The target is a putative endonuclease from Rhodobacterales. The site in question combines short helices, a little strand and two stretches of loop, one of them the protein's C-terminal tail.

Target sequence: MSTEILPPALDARRQTGRASYEDGVAAEDGVARHYEGLGARVVARRWRGPGGEIDLVCVQGVDIVFVEVKKAETHDEAAMRLSGTQLARICASAEAWLADHDSGLACARVDLALVDGAGRIAVIENVSLV

Starting binder, an antibody Fv: VH: EVQLVESGGGLVKPGGSLRLSCAASGFTFSDYSMHWVRQTPEKRLEWVATINSDGSSTYFPDSVKGRFTISRDNAKNSLYLQMNSLRAEDTAVYYCARSPDDDPDDELYVLDVWGQGTTVTVSS VL: DIVMTQTPLSLSVTPGQPASISCKSSQRLPRSYALVILNWYLQKPGQSPQLLIYYVERRSSGVPDRFSGSGSGTDFTLKISRVEAEDVGVYYCMQSENHRITFGGGTKVEIK

Computed backbone of the complex, before any changes:
């Protein structure tokens, strides 16, 4: 793992930001495997929409599952990094994805996948319900 | 070990000033919003100030707005509360607390770790 | 500001018996999608507050499963299924809408 300069980050957070970026990619890979182990199919990764990037898009049965991945030392710390502003942005991008790829028959949800320091995964389903 | 340690409390006369400090260790300070919460002699908890992770936004209740300022130095893992024009009702134990902060505009605060507190007494 | 009203103000509980604490907000707590910021803290004698429950019902790591939270809208409840001596202290609920944090007045739990 390199200590090279990361894409635009504050100087005080440069090394932390790069480590978090590379850990985030590894965490997303683990989450993708987790959903595939449950019978889902990953159909997109890091998909950019009008609200920002969606970490994973999965098809699970009749559901389209938009997954936000949060990594921290514990599942609680990861869960606490969820923000209402981020959720609103993810939902905007998920709506755009559905408009481009869905015939109107699928059910959709947003899940929060929590990855701890040991790579263990916990999921909070349906965080987009209002 | 995640730790927050407050300092700078003491006895001060009405109209006086104090500066509180909170030293953070055991976590990446710049990933957290920081908060000051005070506990009155009647044991009520009262929020006093919030600063987001990069210091770009601050928030205060009306009771202290204009008298208190909050700041942070992420290079020193330190949080500060400057308290001016102190009043008897500002007498309390002052705690610093953290909340994870991935989005500086977010208001989903969970004060997951608190310091041990520092006592401020405002009395003639 | 949103006023958080806790009842009862104090509880005296026989060990092993259940306890229930109510927290009522002066207006509906907003949902950030499926999330409502309603947290519970315990302050044990001589200690600072510690997080018990966040997002209404999620237990913080290390919190025994005898603690549970529930509620929606304006009405929230913390339950302790079997009170133990270590549960003594003052319980507070908290919300943070519009960056304006408010706490309930506290509920003191004692063993009788």
């Amino acid at each position: 793992m390199s200590t090279e300069i990361l894409p635009p980050a504050l100087d005080a957070r440069r090394q932390t930001g790069r480590a978090s970026y590379e850990d985030g990619v590894a965490a997303e890979d683990g989450v993708a495997r987790h959903y595939e182990g449950l019978g889902a199919r990953v159909v997109a990764r890091r998909w950019r929409g009008p609200g920002g990037e969606i970490d994973l898009v999965c098809v699970q049965g009749v559901d389209i599952v938009f997954v936000e991945v949060k990594k921290a030392e514990t599942h609680d710390e990861a869960a606490m990094r969820l923000s209402g502003t981020q959720l609103a942005r993810i939902c905007a991008s998920a709506e755009a994805w559905l408009a481009d790829h869905d015939s109107g028959l699928a059910c959709a949800r947003v899940d929060l996948a929590l990855v701890d320091g040991a790579g263990r995964i916990a999921v909070i389903e349906n965080v987009s319900l209002v | 070990e995640v730790q927050l340690v407050e300092s700078g409390g003491g006895l001060v006369k009405p109209g006086g000033s104090l500066r509180l400090s909170c030293a953070a260790s055991g976590f990446t300070f710049s990933d957290y919003s920081m908060h000051w919460v005070r506990q009155t002699p009647e044991k009520r908890l009262e929020w006093v100030a919030t600063i987001n992770s990069d210091g770009s936004s601050t928030y205060f209740p009306d009771s202290v707005k204009g008298r208190f300022t909050i700041s942070r130095d992420n290079a020193k893992n330190s949080l500060y509360l400057q308290m001016n024009s102190l009043r008897a009702e500002d007498t309390a134990v002052y705690y610093c607390a953290r909340s994870p902060d991935d989005d500086p505009d977010d208001e989903l605060y969970v004060l997951d770790v608190w310091g041990q507190g520092t006592t401020v007494t405002v009395s003639s | 500001d949103i006023v958080m009203t806790q009842t009862p103000l104090s509880l005296s509980v026989t060990p092993g018996q259940p306890a229930s604490i109510s927290c009522k907000s002066s207006q509906r707590l907003p949902r950030s999608y499926a999330l409502v910021i309603l947290n519970w803290y315990l302050q044990k004698p001589g200690q600072s507050p510690q997080l018990l429950i966040y997002y209404v019902e999620r237990r913080s790591s290390g919190v025994p499963d005898r603690f549970s939270g529930s509620g929606s809208g304006t009405d929230f409840t913390l339950k302790i299924s079997r009170v133990e001596a270590e549960d003594v202290g003052v319980y507070y609920c908290m919300q943070s809408e519009n960056h304006r944090i408010t706490f309930g007045g506290g509920t003191k739990v004692e063993i009788k």

Every structure and every effect on binding here comes from computer prediction, not measurement. Binder residues are marked heavy or light and numbered sequentially along each chain, without an antibody numbering scheme.

At the start, the heavy chain's CDR-H3 loop surrounds target M80. Light CDR-L2 lies near target D76 and A79, while CDR-L1 reaches target L82 and the tail, V127 to V130. Each candidate is compared with the parent sequence, meaning the best design so far.

## Candidate 1: light Y33F/L35P

The light Y33F/L35P variant's predicted grip is about as tight as before. Light Y33 rests against target L87, A88, C91, S128 and V130, whereas phenylalanine keeps only A88 and C91. Proline still meets target L82. Light A34 loses its backbone hydrogen bond to target L129, perhaps offset by heavy L108 reaching target L82.

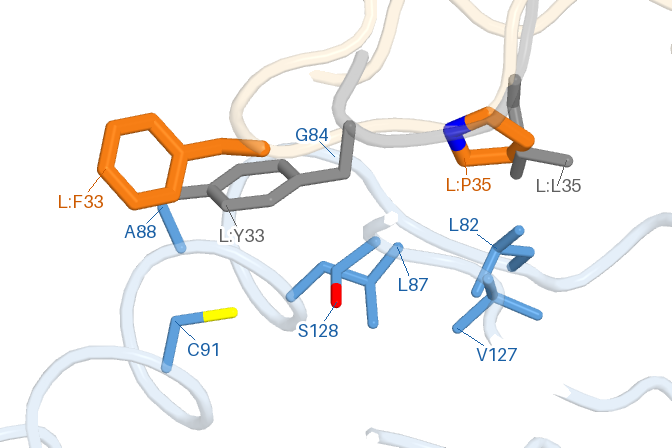
Light Y33F/L35P near target L82, A88 and C91, with old side chains gray, new ones orange and target residues blue. Only one of the repeated predictions is pictured each time, with dashes for its possible hydrogen bonds; the text goes by what most predictions agree on, which may be fewer bonds.

## Candidate 2: light Y33G/R58P

As a result of light Y33G/R58P, predicted affinity falls. Glycine removes the ring's broad packing, and proline replaces an arginine lying against target I124. Either could matter, but the modelled complex is too uncertain to show new contacts.

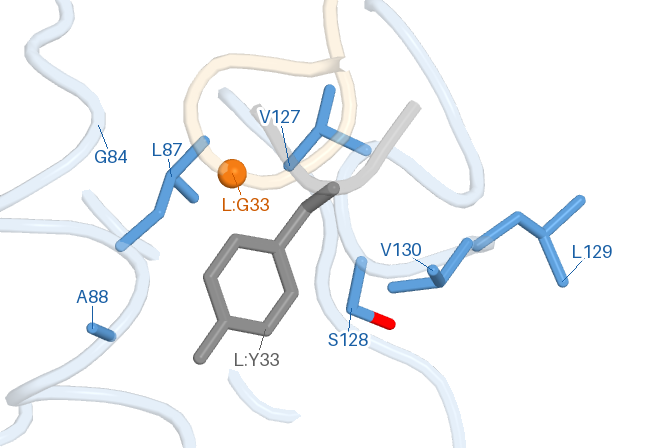
Light Y33G laid onto the earlier pose, near target L87, A88 and V130.

## Candidate 3: light Y33M

The model estimates that light Y33M leaves binding about the same. Of the tyrosine's partners, methionine keeps only target L87, suggesting that an aromatic ring is dispensable here.

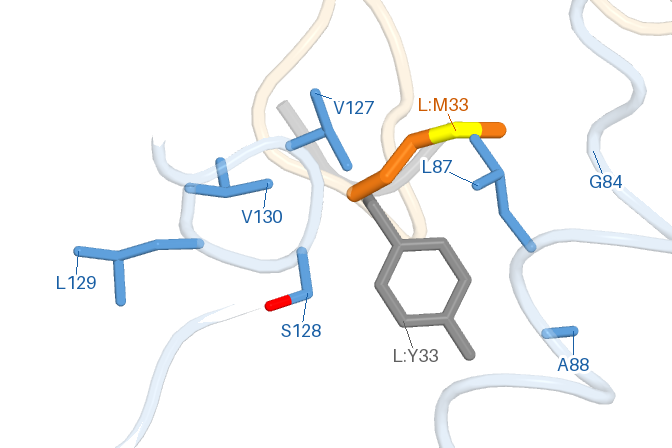
Light Y33M beside target L87, A88 and V127 to V130.

## Candidate 4: heavy T28H/D112I

Built into the parent sequence, heavy T28H/D112I is predicted to loosen binding. Heavy T28 has no steady partner, while heavy D112 touches target M80. That makes the isoleucine the likelier cause, although no reliable structure emerges to support this.

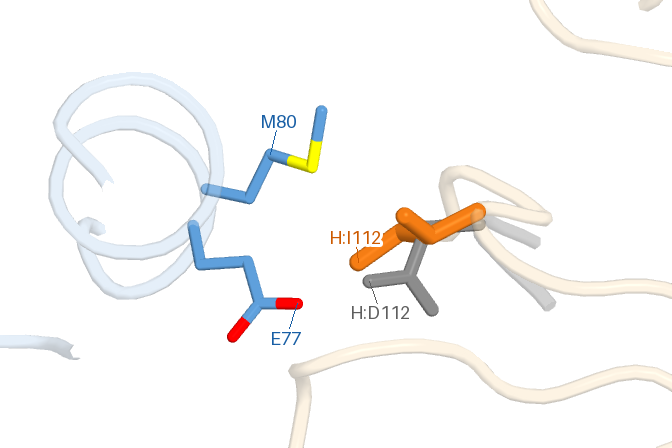
Heavy D112I with target E77 and M80.

## Candidate 5: heavy P100L, light S32L

After heavy P100L and light S32L, computed affinity is lower. The proline sits against target M80, and the serine grazes target G84. Leucine might crowd either spot, but the variant cannot be placed with confidence.

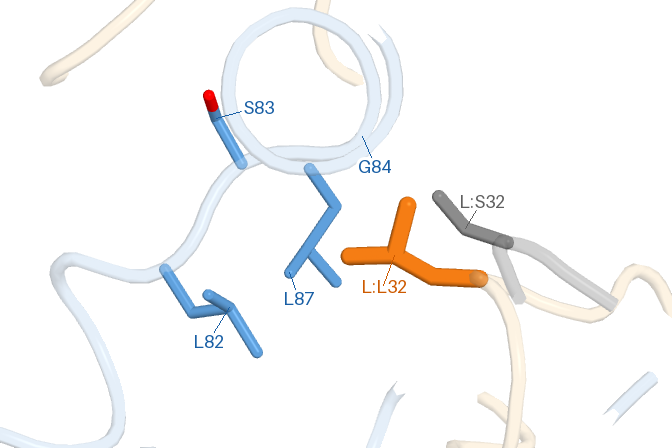
Light S32L near target L82, G84 and L87.

## Candidate 6: light Y33F/L35M

For light Y33F/L35M, the affinity forecast is essentially flat. Phenylalanine keeps the tyrosine's partners except target V130, which light R31 picks up. Methionine holds target L82 and adds V127, while light A34 stops packing against target L129. These conservative replacements seem mainly to redistribute hydrophobic contact.

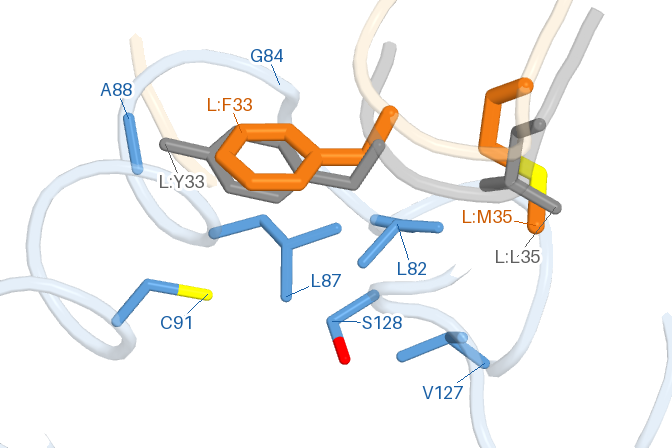
Light Y33F/L35M among target L82, L87, C91 and V127.

## Candidate 7: heavy V110E, light R58W

With heavy V110E and light R58W, the modelled grip is looser. Glutamate puts a charge where valine meets hydrophobic target M80, and tryptophan brings rigid bulk where arginine meets target I124. Both are plausible penalties, though the new arrangement is unresolved.

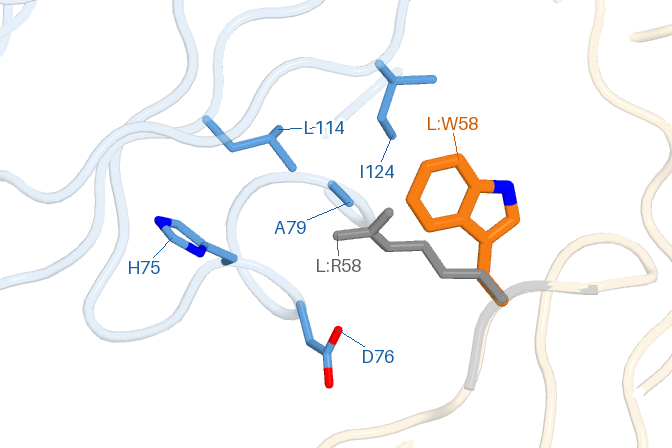
Light R58W laid onto the earlier pose, near target D76, A79 and I124.

## Candidate 8: heavy D105Y, light Y55V

As a result of heavy D105Y and light Y55V, some predicted affinity is lost. Heavy D105 only brushes target T85, but light Y55 hydrogen-bonds to the backbone of target A79. Valine's side chain cannot do that, a possible explanation in the absence of a trustworthy structure.

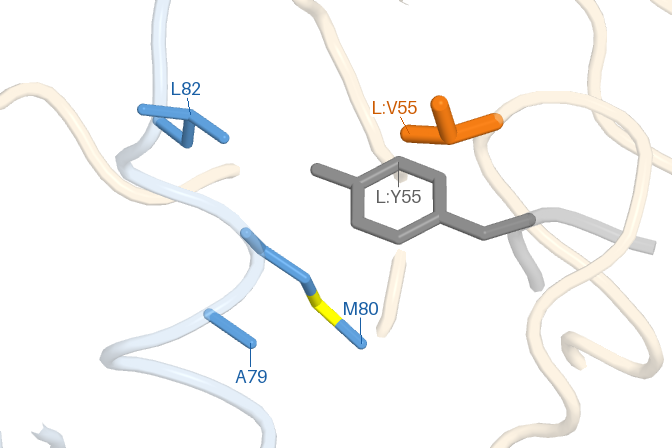
Light Y55V with target A79, M80 and L82.

## Candidate 9: light Y33G/R58D

The model estimates that light Y33G/R58D diminishes binding. Glycine again gives up the packing around target L87, and aspartate is shorter than the arginine beside target I124 and opposite in charge. The new contacts are uncertain, and the two effects cannot be separated.

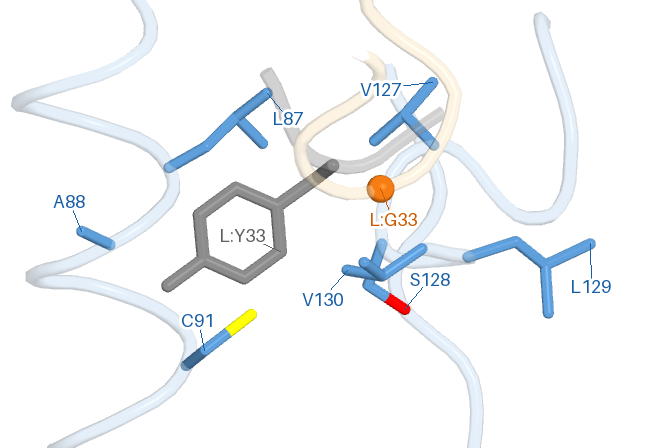
Light Y33G laid onto the earlier pose, near target L87, C91 and V130.

## Candidate 10: heavy D101N, light R31G

Introduced together, heavy D101N and light R31G tighten predicted binding, and both enter the parent sequence. Heavy 101 has no steady contact before or after, and glycine drops the arginine's faint touch on target L129 and V130. Light Y55 gains packing against target A79, but the salt bridge from heavy R98 to target E77 goes, as does the hydrogen bond from light A34 to target L129. These contacts do not readily explain the gain.

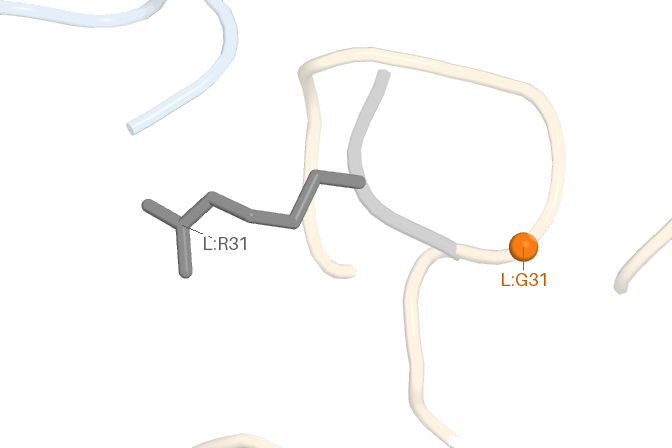
Light R31G, with the old binder laid onto the new pose and no target residue close enough to draw.

## Candidate 11: light S60L

After light S60L, predicted affinity is higher, and the replacement is kept. Serine scarcely reaches target D76, whereas leucine packs against it. As the only change, leucine earns the credit, probably because its longer side chain covers more surface.

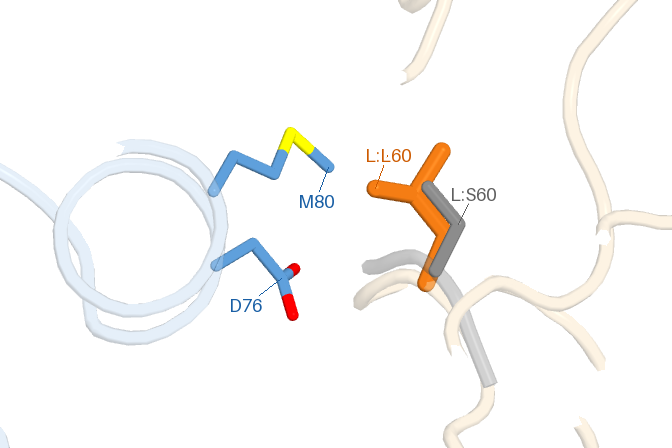
Light S60L with target D76 and M80.

## Candidate 12: heavy L108R, light L35G

For heavy L108R with light L35G, expected affinity stays roughly level. Arginine trades packing against target S83 and G84 for a glancing touch on G84, and glycine lets go of target L82. The binder shifts, bringing heavy D112 near the like-charged target E77. Possibly in compensation, light Y33 reaches target C91 and light Y55 hydrogen-bonds to the backbone of target M80.

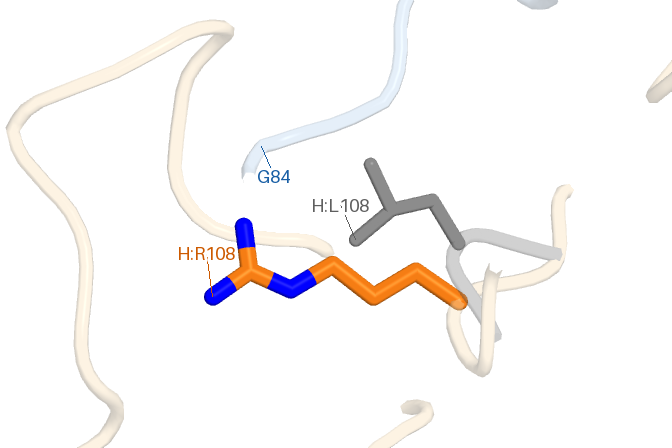
Heavy L108R near target G84, with the old binder laid onto the new pose.

## Candidate 13: heavy V110T/D112S

The heavy V110T/D112S variant's computed grip is much the same. Both positions still touch target M80, so small, uncharged polar residues appear acceptable. Heavy Y32 and P100 gain contact with target E77, while heavy L108 leaves target S83.

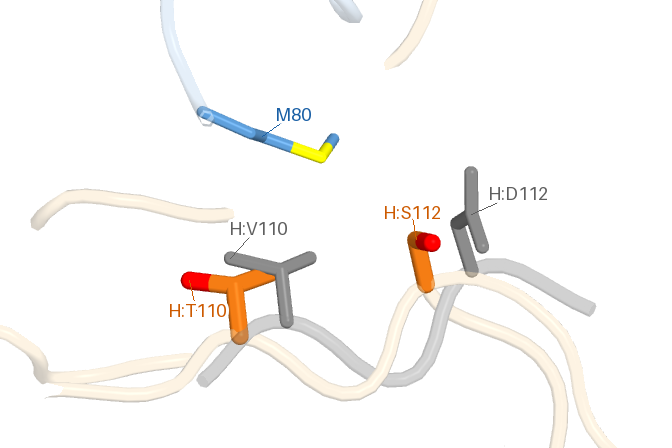
Heavy V110T/D112S beside target M80.

## Candidate 14: light Y33N/L60A

As a result of light Y33N/L60A, predicted affinity drops sharply. Light Y33 now rests on target G84, and asparagine finds no steady partner. Alanine barely reaches target D76, apparently undoing the leucine's benefit, and light Y55 loses its packing against target A79. Both replacements may contribute.

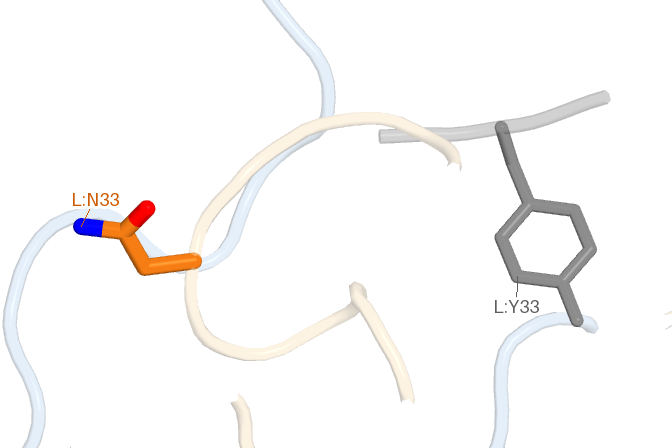
Light Y33N, with the old binder laid onto the new pose and no target residue near enough to show.

## Candidate 15: heavy D112V, light L35V

The model estimates that heavy D112V with light L35V greatly diminishes binding. The valines retain target M80 and L82 respectively, and heavy D103 loses a hydrogen bond to target S83, which hardly explains so large a fall. Since light 35 has tolerated even glycine, while heavy D112I also fared poorly, suspicion falls on a branched hydrophobic residue at heavy 112.

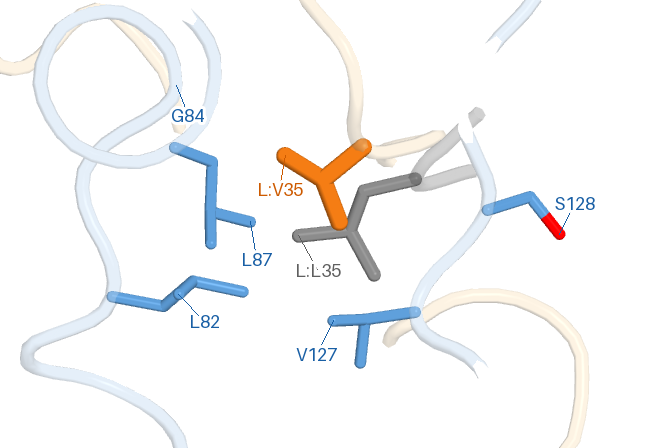
Light L35V near target L82, L87 and V127.

## Candidate 16: heavy L108S, light Y33I

Built into the parent sequence, heavy L108S and light Y33I tighten modelled binding, and both carry forward. Serine releases target S83 and G84, and the binder shifts. Light 33 leaves target G84 to pack against V130 and form a backbone-to-backbone hydrogen bond with L129.

Light S32 also bonds to the backbone of target V127, and heavy D105 forms a salt bridge with target R89. These gains seem to outweigh heavy D112 approaching the acidic target E77, and heavy D102 and D103 losing contacts with target R81 and S83.

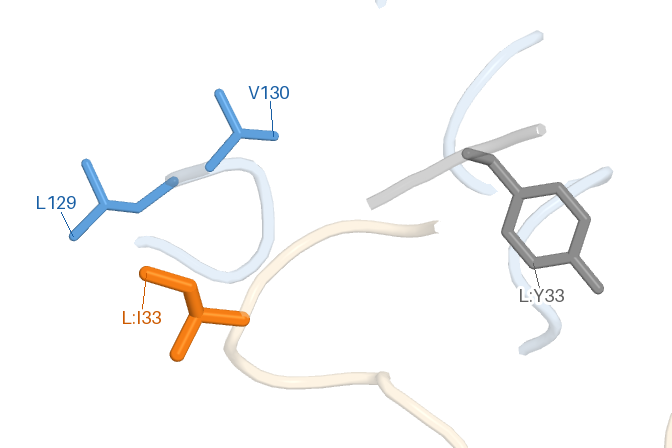
Light Y33I with target L129 and V130, the old binder laid onto the new pose.

## Candidate 17: heavy P100W

After heavy P100W, predicted affinity is about the same, so proline stays. Tryptophan keeps target M80 and adds R81, and a shift brings CDR-L1 against target G84 and L87. Target E77 loses its bonds to heavy Y32 and R98 but also escapes the like charge of heavy D112, apparently an even trade.

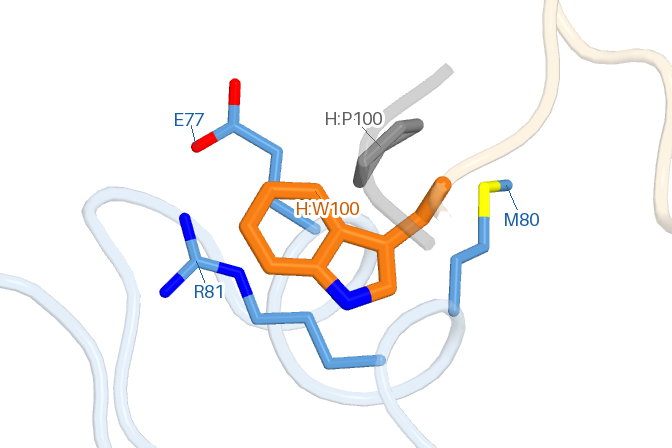
Heavy P100W with target E77, M80 and R81.

## The final design

Candidate 16 is the overall best, carrying heavy D101N/L108S and light R31G/Y33I/S60L. It is predicted to bind far better than the start, with moderate confidence in the modelled interface.

Final sequence: VH: EVQLVESGGGLVKPGGSLRLSCAASGFTFSDYSMHWVRQTPEKRLEWVATINSDGSSTYFPDSVKGRFTISRDNAKNSLYLQMNSLRAEDTAVYYCARSPNDDPDDESYVLDVWGQGTTVTVSS VL: DIVMTQTPLSLSVTPGQPASISCKSSQRLPGSIALVILNWYLQKPGQSPQLLIYYVERRLSGVPDRFSGSGSGTDFTLKISRVEAEDVGVYYCMQSENHRITFGGGTKVEIK

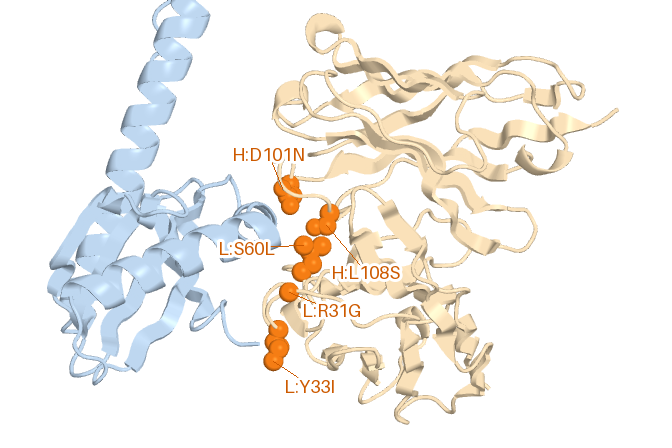
The whole final complex, target pale blue and binder pale orange, with side chains that differ from the start as orange spheres.

## What this target wants

The predictions favor a binder that surrounds target M80, here with heavy P100, V110 and D112 and light Y54. Beside it, they favor leucine over serine at light 60, against target D76, the only gain traced to a single replacement. Hydrophobic residues suit light 33, near the tail, while light 35 and heavy 108 appear more forgiving.

Polar contacts complete the modelled interface. The tyrosines at light 54 and 55 hydrogen-bond to target D76 and the A79 and L82 backbone, while heavy R98 and D105 pair with the oppositely charged target E77 and R89.

The warnings are tentative, since all come from paired replacements. The predictions lean against glycine or asparagine at light 33, leucine at light 32, alanine at light 60, and giving up light Y55 or R58. Around target M80, they disfavor glutamate at heavy 110 and valine or isoleucine at heavy 112.